User: How can a nanobody grip a mostly helical surface where greasy side chains lie beside charged ones? The target is ClpS, the ATP-dependent Clp protease adapter protein from Nitrobacter.

Target sequence: MSDIAVKPRTKAENKIERPRLYKVILHNDDFTPREFVVAVLMAEFNMTDGQAHKVMITADRLGSCVVGVFARDIAETKATRATDAGRSMGFPLLFTTEPEE

Starting nanobody: EVQLVESGGGLVQPGGSLRLSCTTSTSLFFVKTIGWYRQAPGKQRELVASITVQGRTDYADSMKGRFTISRDNARNTVFLEMNNLTTEDTAVYYCNADVLLPNLRSEDYWGQGTQVTVSS

Structure prediction before any mutation:
């Protein structure tokens, strides 16, 4: 009398993972000229003059402001380029990335 | 296109003084470094003085103590005060600026030059 072997049942669900998005965050500082911050926001993040001023004011009041959400590589590239624009001028301008959760 | 406009050149006697001005068409907050070079006939163009957006100055050794560079951000203008001039200071003086453009690339710009002549 032979027993039929029962295959182990896998309970794993296939999950379709969407690409993780990343915030780019402007950090306030007291040394970077406001005109310069606005120009970087317009050039790198395609903001209008009015949008860039609102972001700069928000960062001034709250310490930081999200300036956009992008795929990881794009977010990191934009944050690096924007930070480097300030560095090239001797300003402590800082943009960072973090996951959008 | 960024434009640089020099003024203040002219004829002056030895021992005299002149003030050069360079006005930019863009905010000086986008100008990393701006200042003057000069070129006398038959000589290479040489740095005279420069100033950074942070206010740091650089002078050629032969100009120290006689020349003072300063900036007026409100008027987008940089000044060169030249004192105790000698005939060796006779040259065309050119404004030069290293400008951060809206595309976030830096480019050099030159003015047309202003003649300074030191003669008895």
């Amino acid at each position: 009398m032979s027993d039929i072997a029962v295959k182990p049942r896998t309970k794993a669900e296939n999950k379709i993972e969407r690409p993780r998005l990343y915030k780019v965050i402007l950090h306030n500082d007291d040394f970077t000229p406001r005109e310069f911050v606005v120009a970087v926001l317009m050039a790198e993040f395609n903001m209008t003059d009015g949008q860039a001023h609102k972001v700069m004011i928000t960062a001034d009041r709250l310490g930081s402001c999200v300036v956009g959400v992008f795929a990881r590589d794009i977010a990191e590239t934009k944050a690096t380029r924007a930070t480097d624009a300030g560095r090239s001028m001797g300003f402590p301008l800082l943009f960072t990335t973090e996951p959008e959760e | 296109e960024v434009q640089l406009v020099e003024s203040g050149g002219g004829l002056v006697q030895p021992g005299g003084s002149l003030r050069l001005s360079c006005t930019t068409s863009t905010s000086l907050f986008f100008v990393k470094t701006i200042g003057w070079y000069r070129q006398a006939p038959g000589k290479q163009r040489e740095l005279v003085a420069s100033i950074t957006v942070q206010g740091r100055t650089d002078y050629a050794d032969s100009m120290k103590g006689r020349f003072t560079i300063s900036r007026d951000n409100a008027r987008n203008t940089v000044f060169l005060e030249m004192n105790n001039l000698t005939t060796e200071d006779t040259a065309v003086y050119y404004c030069n600026a290293d400008v951060l453009l809206p595309n976030l690339r830096s480019e050099d710009y030159w003015g047309q030059g202003t003649q300074v002549t030191v003669s008895s």

Model: It has to cover nonpolar surface without stranding polar groups away from water. All structures and binding effects here come from evaluating computer-built interfaces, not from measurement. Numbering is sequential along each chain, with no antibody scheme.

Initially, CDR1 uses Ser27, Phe29 and Phe30 against target Pro33, Glu35, Phe36 and Ala39, while Lys32 hydrogen-bonds to the backbone of target Ser88. CDR2 places Val53 and Gln54 along target Met89, Gly90 and Phe91. In CDR3, Leu100 meets target Phe36 and Met89, and Leu104 meets Ala43 and Ala85.

Every edit is in the nanobody, and each mutant is compared with the reference, the best design so far.

User: What does Asn103Thr + Leu104Phe do?

Model: It gives a large predicted gain and becomes the reference. Phe104 keeps the leucine's contacts with target Ala43 and Ala85 and adds Val40, Glu44 and Arg81. Binder Leu100 also reaches Ala85. Position 103 has no steady contact either way, so the ring, lying against small nonpolar residues and the carbon stems of charged ones, is the likelier cause, though the edits aren't separated.

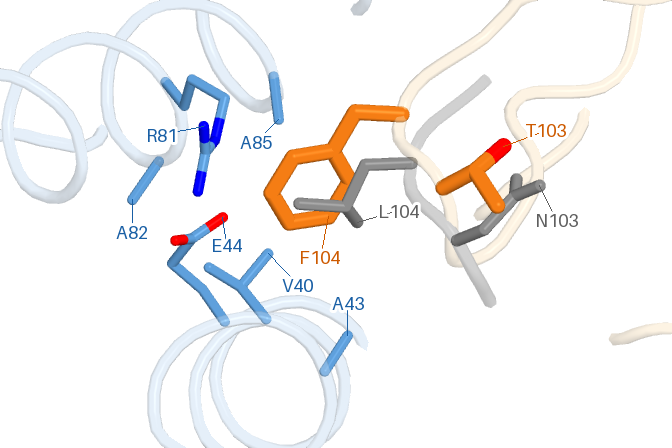
Leu104Phe and Asn103Thr near target Val40, Ala43, Glu44, Arg81 and Ala85, with old side chains gray, new ones orange and target residues blue. The close-ups each come from a single predicted structure, whose polar contacts are dashed; the text follows the consensus of the predictions, so the two can differ.

User: And Thr33Val?

Model: Predicted binding is essentially unchanged, so the reference stays. Swapping a hydroxyl for a methyl preserves the shape, and neither residue makes lasting contact with ClpS.

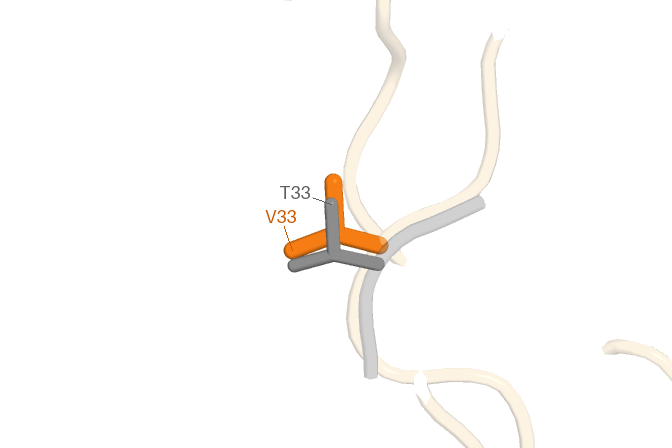
Thr33Val, with no target residue close enough to draw.

User: How about Val53Ile?

Model: That is a predicted loss, and valine is kept. Both side chains rest on target Met89 and Phe91, so the contacts don't explain it. The extra carbon may simply fit less comfortably.

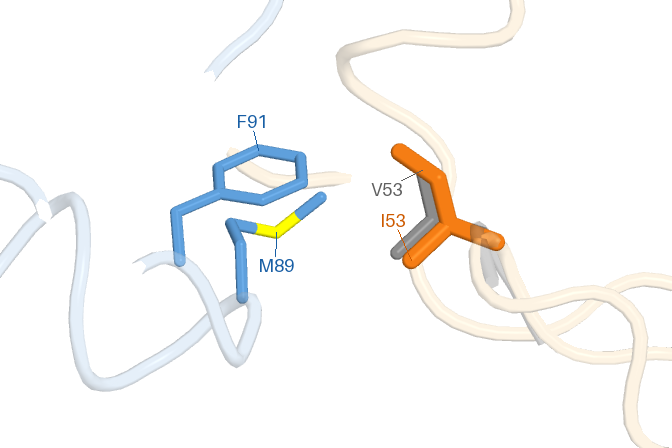
Val53Ile beside target Met89 and Phe91.

User: What happens with Ser27Thr + Pro102Arg + Phe104Gln?

Model: Predicted binding is much weaker, and the mutant is dropped. Gln104 retains only target Arg81 of the ring's partners. Thr27 loses serine's hydrogen bond to target Glu35, and Arg102 finds no stable partner where proline grazed Ala43. Binder Phe29 and Gln54 pick up target Phe36 and Phe91, respectively, but that apparently cannot offset the combined damage.

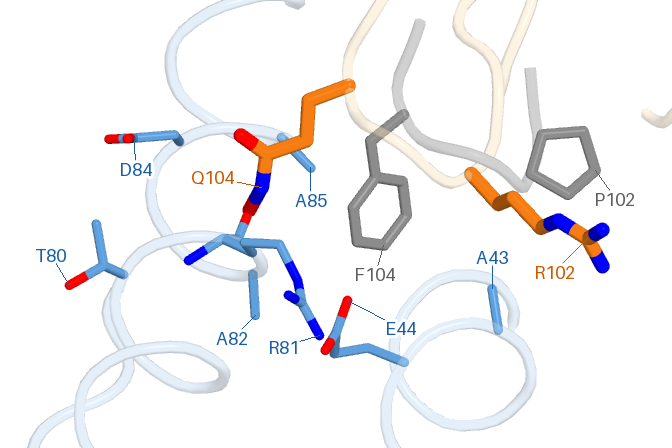
Phe104Gln and Pro102Arg near target Ala43, Glu44, Arg81 and Ala85.

User: What about Phe30Leu + Val31Ile + Gln54Lys?

Model: Predicted binding is stronger, and all three edits carry forward. Leu30 covers target Phe36 and Ala39 as phenylalanine did, and Ile31, like valine, only brushes Met89. In the outgoing reference, Gln54 hydrogen-bonds to the backbone of target Met89, whereas Lys54 bonds to the backbone of Gly90 and lies against that residue. Binder Leu100 loses target Ala85. Lysine's flexible reach may suit this loop, but no single edit can be credited.

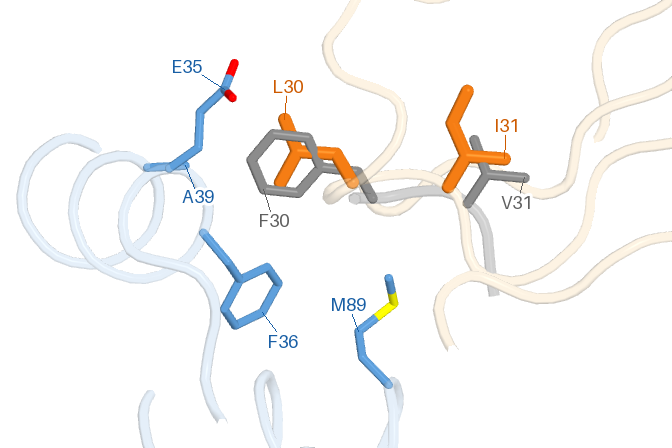
Phe30Leu and Val31Ile near target Glu35, Phe36, Ala39 and Met89.

User: What does Ser106Phe change?

Model: It brings a predicted gain and joins the reference. Serine had no steady contact, while the ring settles against target Ser88 and Met89. Since this edit comes alone, the gain is its own, probably from burying more of the methionine's nonpolar surface.

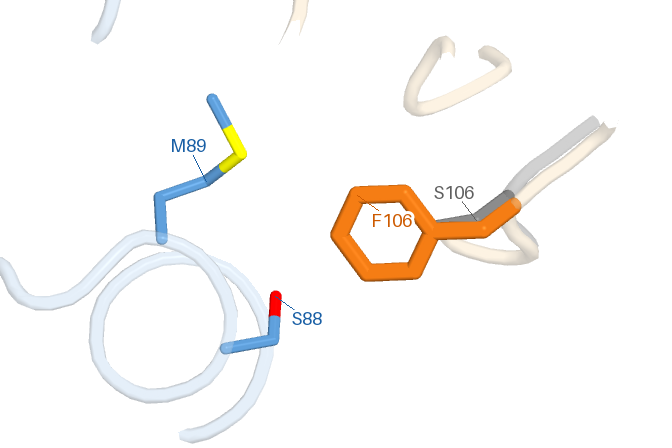
Ser106Phe beside target Ser88 and Met89.

User: How does Ser27Gln + Phe104Leu fare?

Model: The predicted loss is large, so neither edit stays. Gln27 gives up the hydrogen bond to target Glu35. Leu104 still meets target Glu44, Arg81 and Ala85 but misses Val40 and Ala43. Other contacts shift too: binder Phe29 trades target Pro33 for Phe36, Leu30 loses Ala39, and Leu100 loses Met89. The interface seems to loosen in both CDR1 and CDR3.

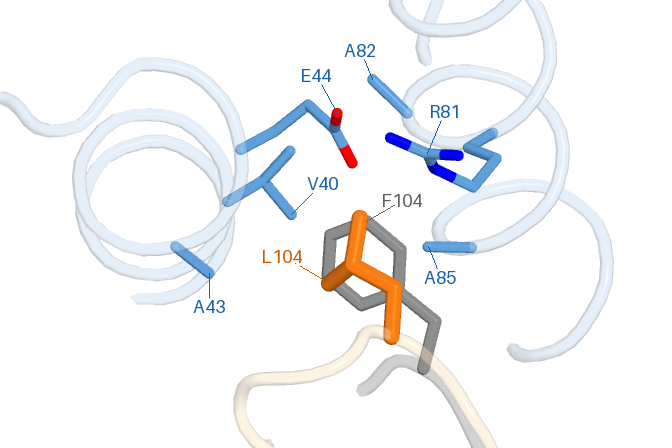
Phe104Leu among target Val40, Ala43, Glu44, Arg81 and Ala85.

User: And Phe104Ala by itself?

Model: Predicted binding is far weaker, and Phe104 remains. The mutant has no reliable modelled arrangement on ClpS, so its contacts can't be read. A methyl group cannot span target Val40 to Ala85 as the ring does, which suggests the ring anchors the complex.

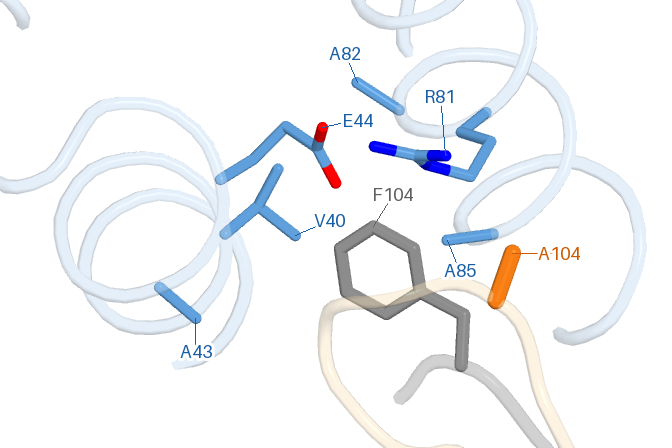
Phe104Ala near target Val40, Ala43, Glu44, Arg81 and Ala85.

User: What comes of Ser27Glu + Pro102Ala + Phe106Ser?

Model: A large predicted loss, which leaves the reference in place. Ser106 surrenders the packing on target Ser88 and Met89. Glu27 loses the bond to target Glu35, and their like charges may repel. Binder Phe29 again trades Pro33 for Phe36, and Leu30 leaves Ala39. Ala102 just skims target Ala43, as proline did, making it the least obvious contributor.

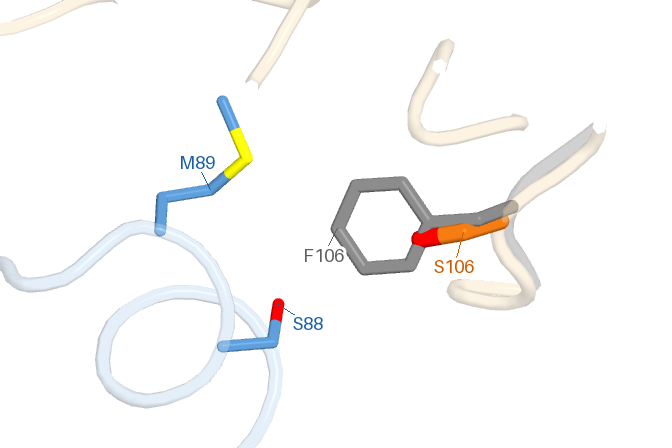
Phe106Ser beside target Ser88 and Met89.

User: What about Leu100Phe + Phe104Leu + Phe106Leu?

Model: Predicted binding holds about level, and the reference is retained. Phe100 keeps target Phe36 and Met89 and extends to Val40 and Ala85, both of which Leu104 gives up, along with Ala43. Leu106 touches only target Ser88, and binder Val53 loses Met89. The new ring plausibly compensates for the smaller residues, so positions 100 and 104 may share the job of covering one nonpolar patch.

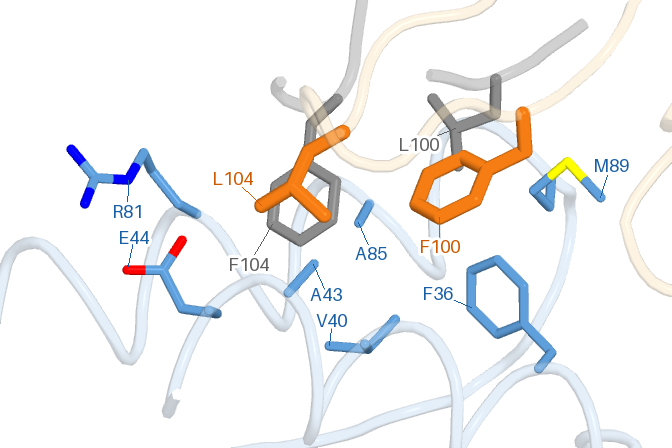
Phe104Leu and Leu100Phe near target Phe36, Val40, Ala43, Arg81, Ala85 and Met89.

User: And Phe29Tyr + Phe104Tyr?

Model: This mutant is set aside with much weaker predicted binding. Tyr29 keeps target Pro33 and Glu35. Tyr104 hydrogen-bonds to target Glu44 and stays on Arg81 and Ala85, but leaves Val40 and Ala43. Its hydroxyl may draw the ring off the nonpolar surface, though Tyr29 could share the cost. A new hydrogen bond does not guarantee a better interface.

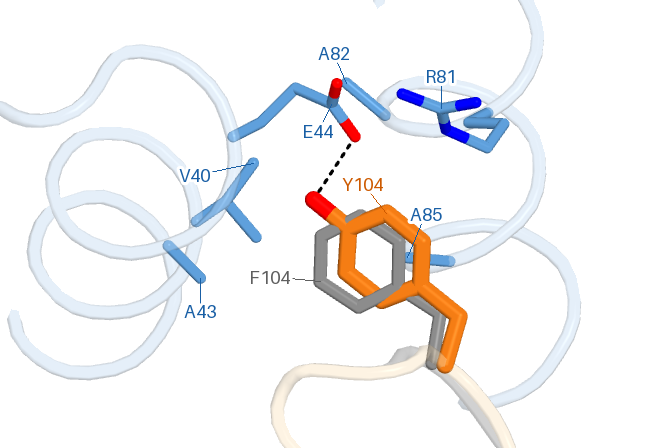
Phe104Tyr among target Val40, Ala43, Glu44, Arg81 and Ala85.

User: How about Phe29Gln + Phe106Tyr?

Model: The result is a large predicted loss, and both phenylalanines stay. The placement on ClpS becomes too uncertain to assign contacts. Glutamine removes the ring that lay on target Pro33 and Glu35, while tyrosine adds a hydroxyl to the ring that met Ser88 and Met89. Either could be responsible.

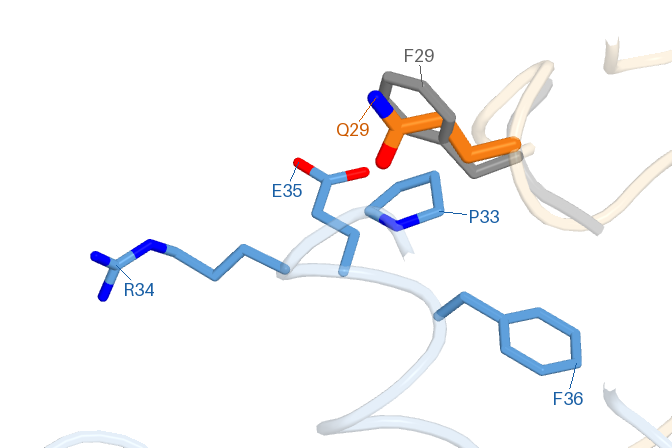
Phe29Gln near target Pro33, Arg34, Glu35 and Phe36.

User: What does Ile31Val + Val53Arg + Leu100Asn give?

Model: Predicted binding is far weaker, so nothing carries forward. No dependable complex emerges. Val53 sat on target Met89 and Phe91, and Leu100 on Phe36 and Met89, so charged and polar replacements probably suit those greasy surfaces poorly. Position 31 scarcely touched the target and seems less likely to matter.

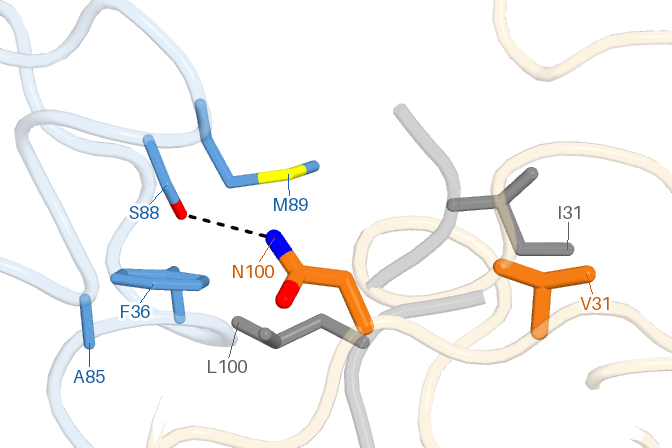
Leu100Asn and Ile31Val near target Phe36, Ala85, Ser88 and Met89.

User: And Phe29Gln + Leu30His + Leu100Gly?

Model: The reference stands, as the predicted loss is large. The mutant lacks a trustworthy docked position. Its edits remove nonpolar side chains that covered target Pro33, Phe36, Ala39 and Met89, and glycine may also make CDR3 floppier. Their separate effects can't be resolved.

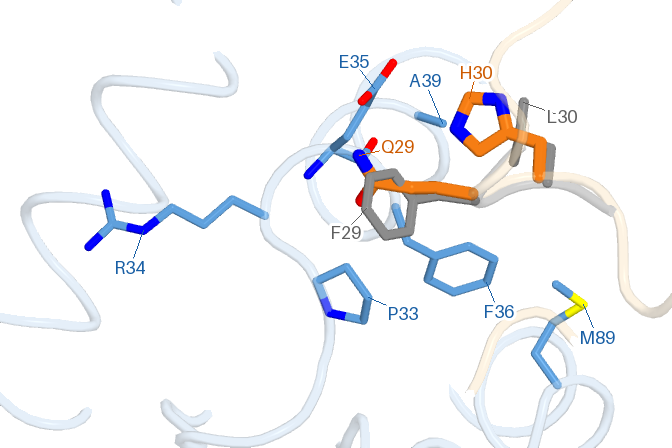
Leu30His and Phe29Gln, laid onto the earlier design's pose, near target Pro33, Glu35, Phe36 and Ala39.

User: What happens with Val53Tyr + Pro102Phe?

Model: Predicted binding is much weaker, and the mutant is discarded. Its orientation on ClpS is unresolved. Tyrosine may be too bulky for valine's place against target Met89 and Phe91, consistent with the isoleucine result. Replacing Pro102, which hardly met target Ala43, could also reshape CDR3.

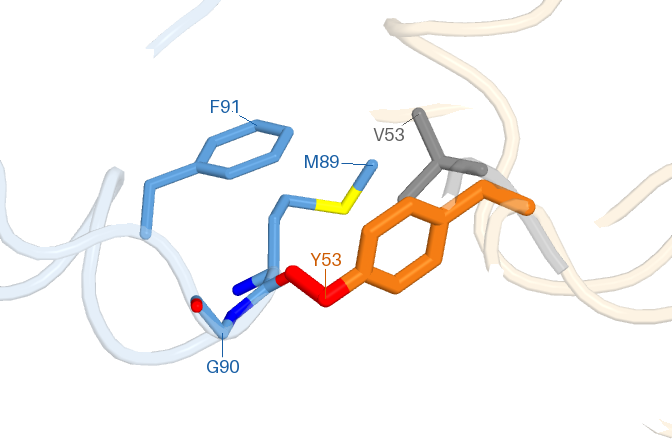
Val53Tyr beside target Met89, Gly90 and Phe91.

User: What about Phe104Ile?

Model: It causes a large predicted loss and isn't kept. Isoleucine holds target Val40 and Ala43 but misses Glu44, Arg81 and Ala85. Binder Lys32 also loses its backbone bond to target Ser88, Leu100 loses Met89, and Phe106 loses Ser88. Being hydrophobic is apparently not enough: the ring's flat shape and reach seem to keep other residues seated.

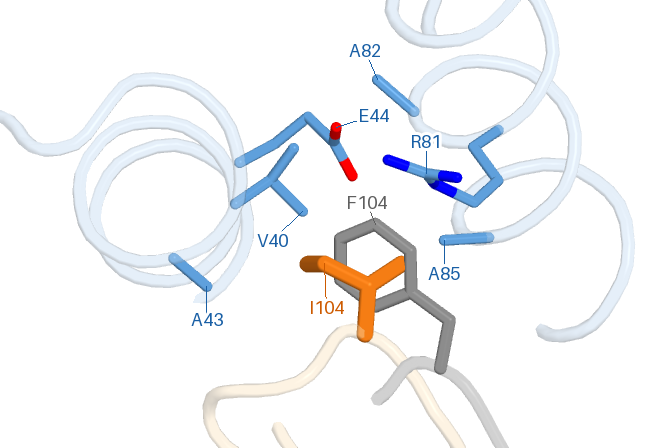
Phe104Ile among target Val40, Ala43, Glu44, Arg81 and Ala85.

User: And Leu100Asp?

Model: Predicted binding is far weaker, so leucine stays. No convincing bound structure is obtained. Aspartate would put a carboxylate where leucine met target Phe36 and Met89, and taking that charge out of water without a partner is probably costly.

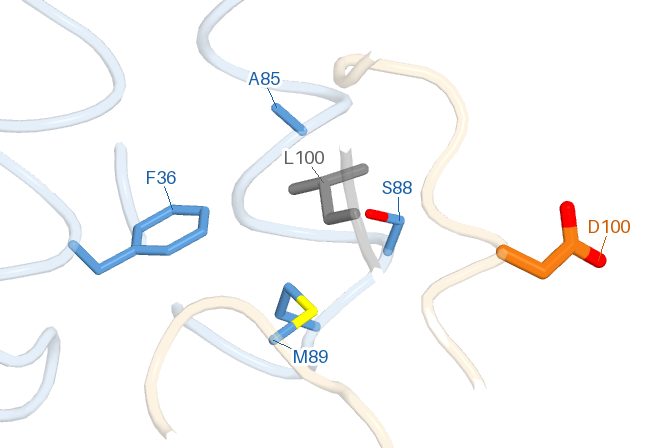
Leu100Asp, laid onto the earlier design's pose, near target Phe36, Ala85, Ser88 and Met89.

User: How does Leu30Tyr + Lys32Arg fare?

Model: It shows a large predicted loss, and the reference is unchanged. Tyr30 still covers target Phe36 and Ala39. Arg32 loses lysine's hydrogen bond to the Ser88 backbone and only grazes Ser88 and Met89. Its broader tip may fit poorly despite having the same charge, although the tyrosine could contribute.

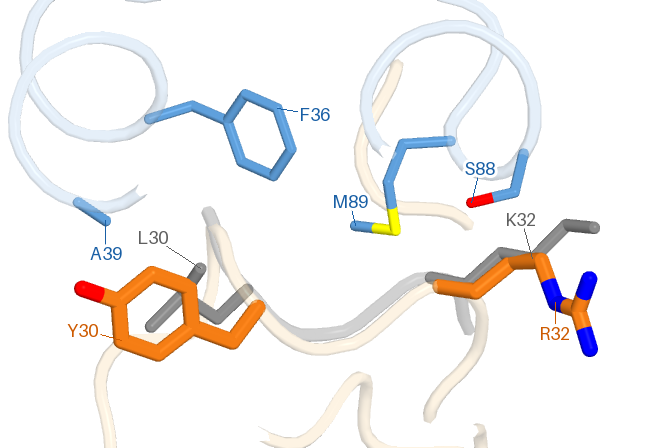
Leu30Tyr and Lys32Arg near target Phe36, Ala39, Ser88 and Met89.

User: Which design is best overall, and what does this target want?

Model: The best carries Phe30Leu + Val31Ile + Gln54Lys + Asn103Thr + Leu104Phe + Ser106Phe. Its predicted binding is much stronger than the starting design's, and its interface is modelled with confidence.

Final nanobody: EVQLVESGGGLVQPGGSLRLSCTTSTSLFLIKTIGWYRQAPGKQRELVASITVKGRTDYADSMKGRFTISRDNARNTVFLEMNNLTTEDTAVYYCNADVLLPTFRFEDYWGQGTQVTVSS

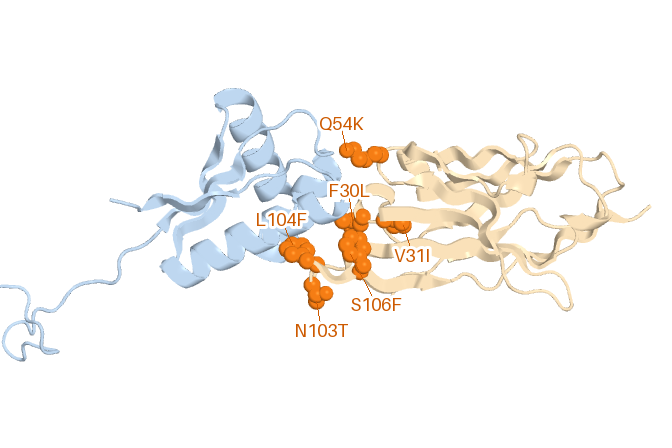
The final complex, with the target pale blue, the binder pale orange and side chains that differ from the start as orange spheres.

The predictions favor broad nonpolar coverage from CDR3: Phe104 across target Val40, Ala43, Glu44, Arg81 and Ala85, Leu100 on Phe36 and Met89, and Phe106 on Ser88 and Met89. Leucine at 104 avoids a predicted loss against a phenylalanine reference only in the mutant with a ring at 100.

In the other loops, they favor compact Val53 against target Met89 and Phe91, Phe29 on Pro33 and Glu35, and a nonpolar residue such as Leu30 on Phe36 and Ala39. Hydrogen bonds complete the fit, from binder Ser27 to target Glu35, Lys32 to the Ser88 backbone, and Lys54 to the Gly90 backbone. Apart from Val53, support for these choices comes only from combined edits.

The predictions most clearly disfavor alanine or isoleucine at 104, aspartate at 100, and extra bulk at 53. More tentatively, they argue against replacing Ser27 or Lys32, putting tyrosine in place of the interface phenylalanines, or setting polar side chains against the target's nonpolar patches.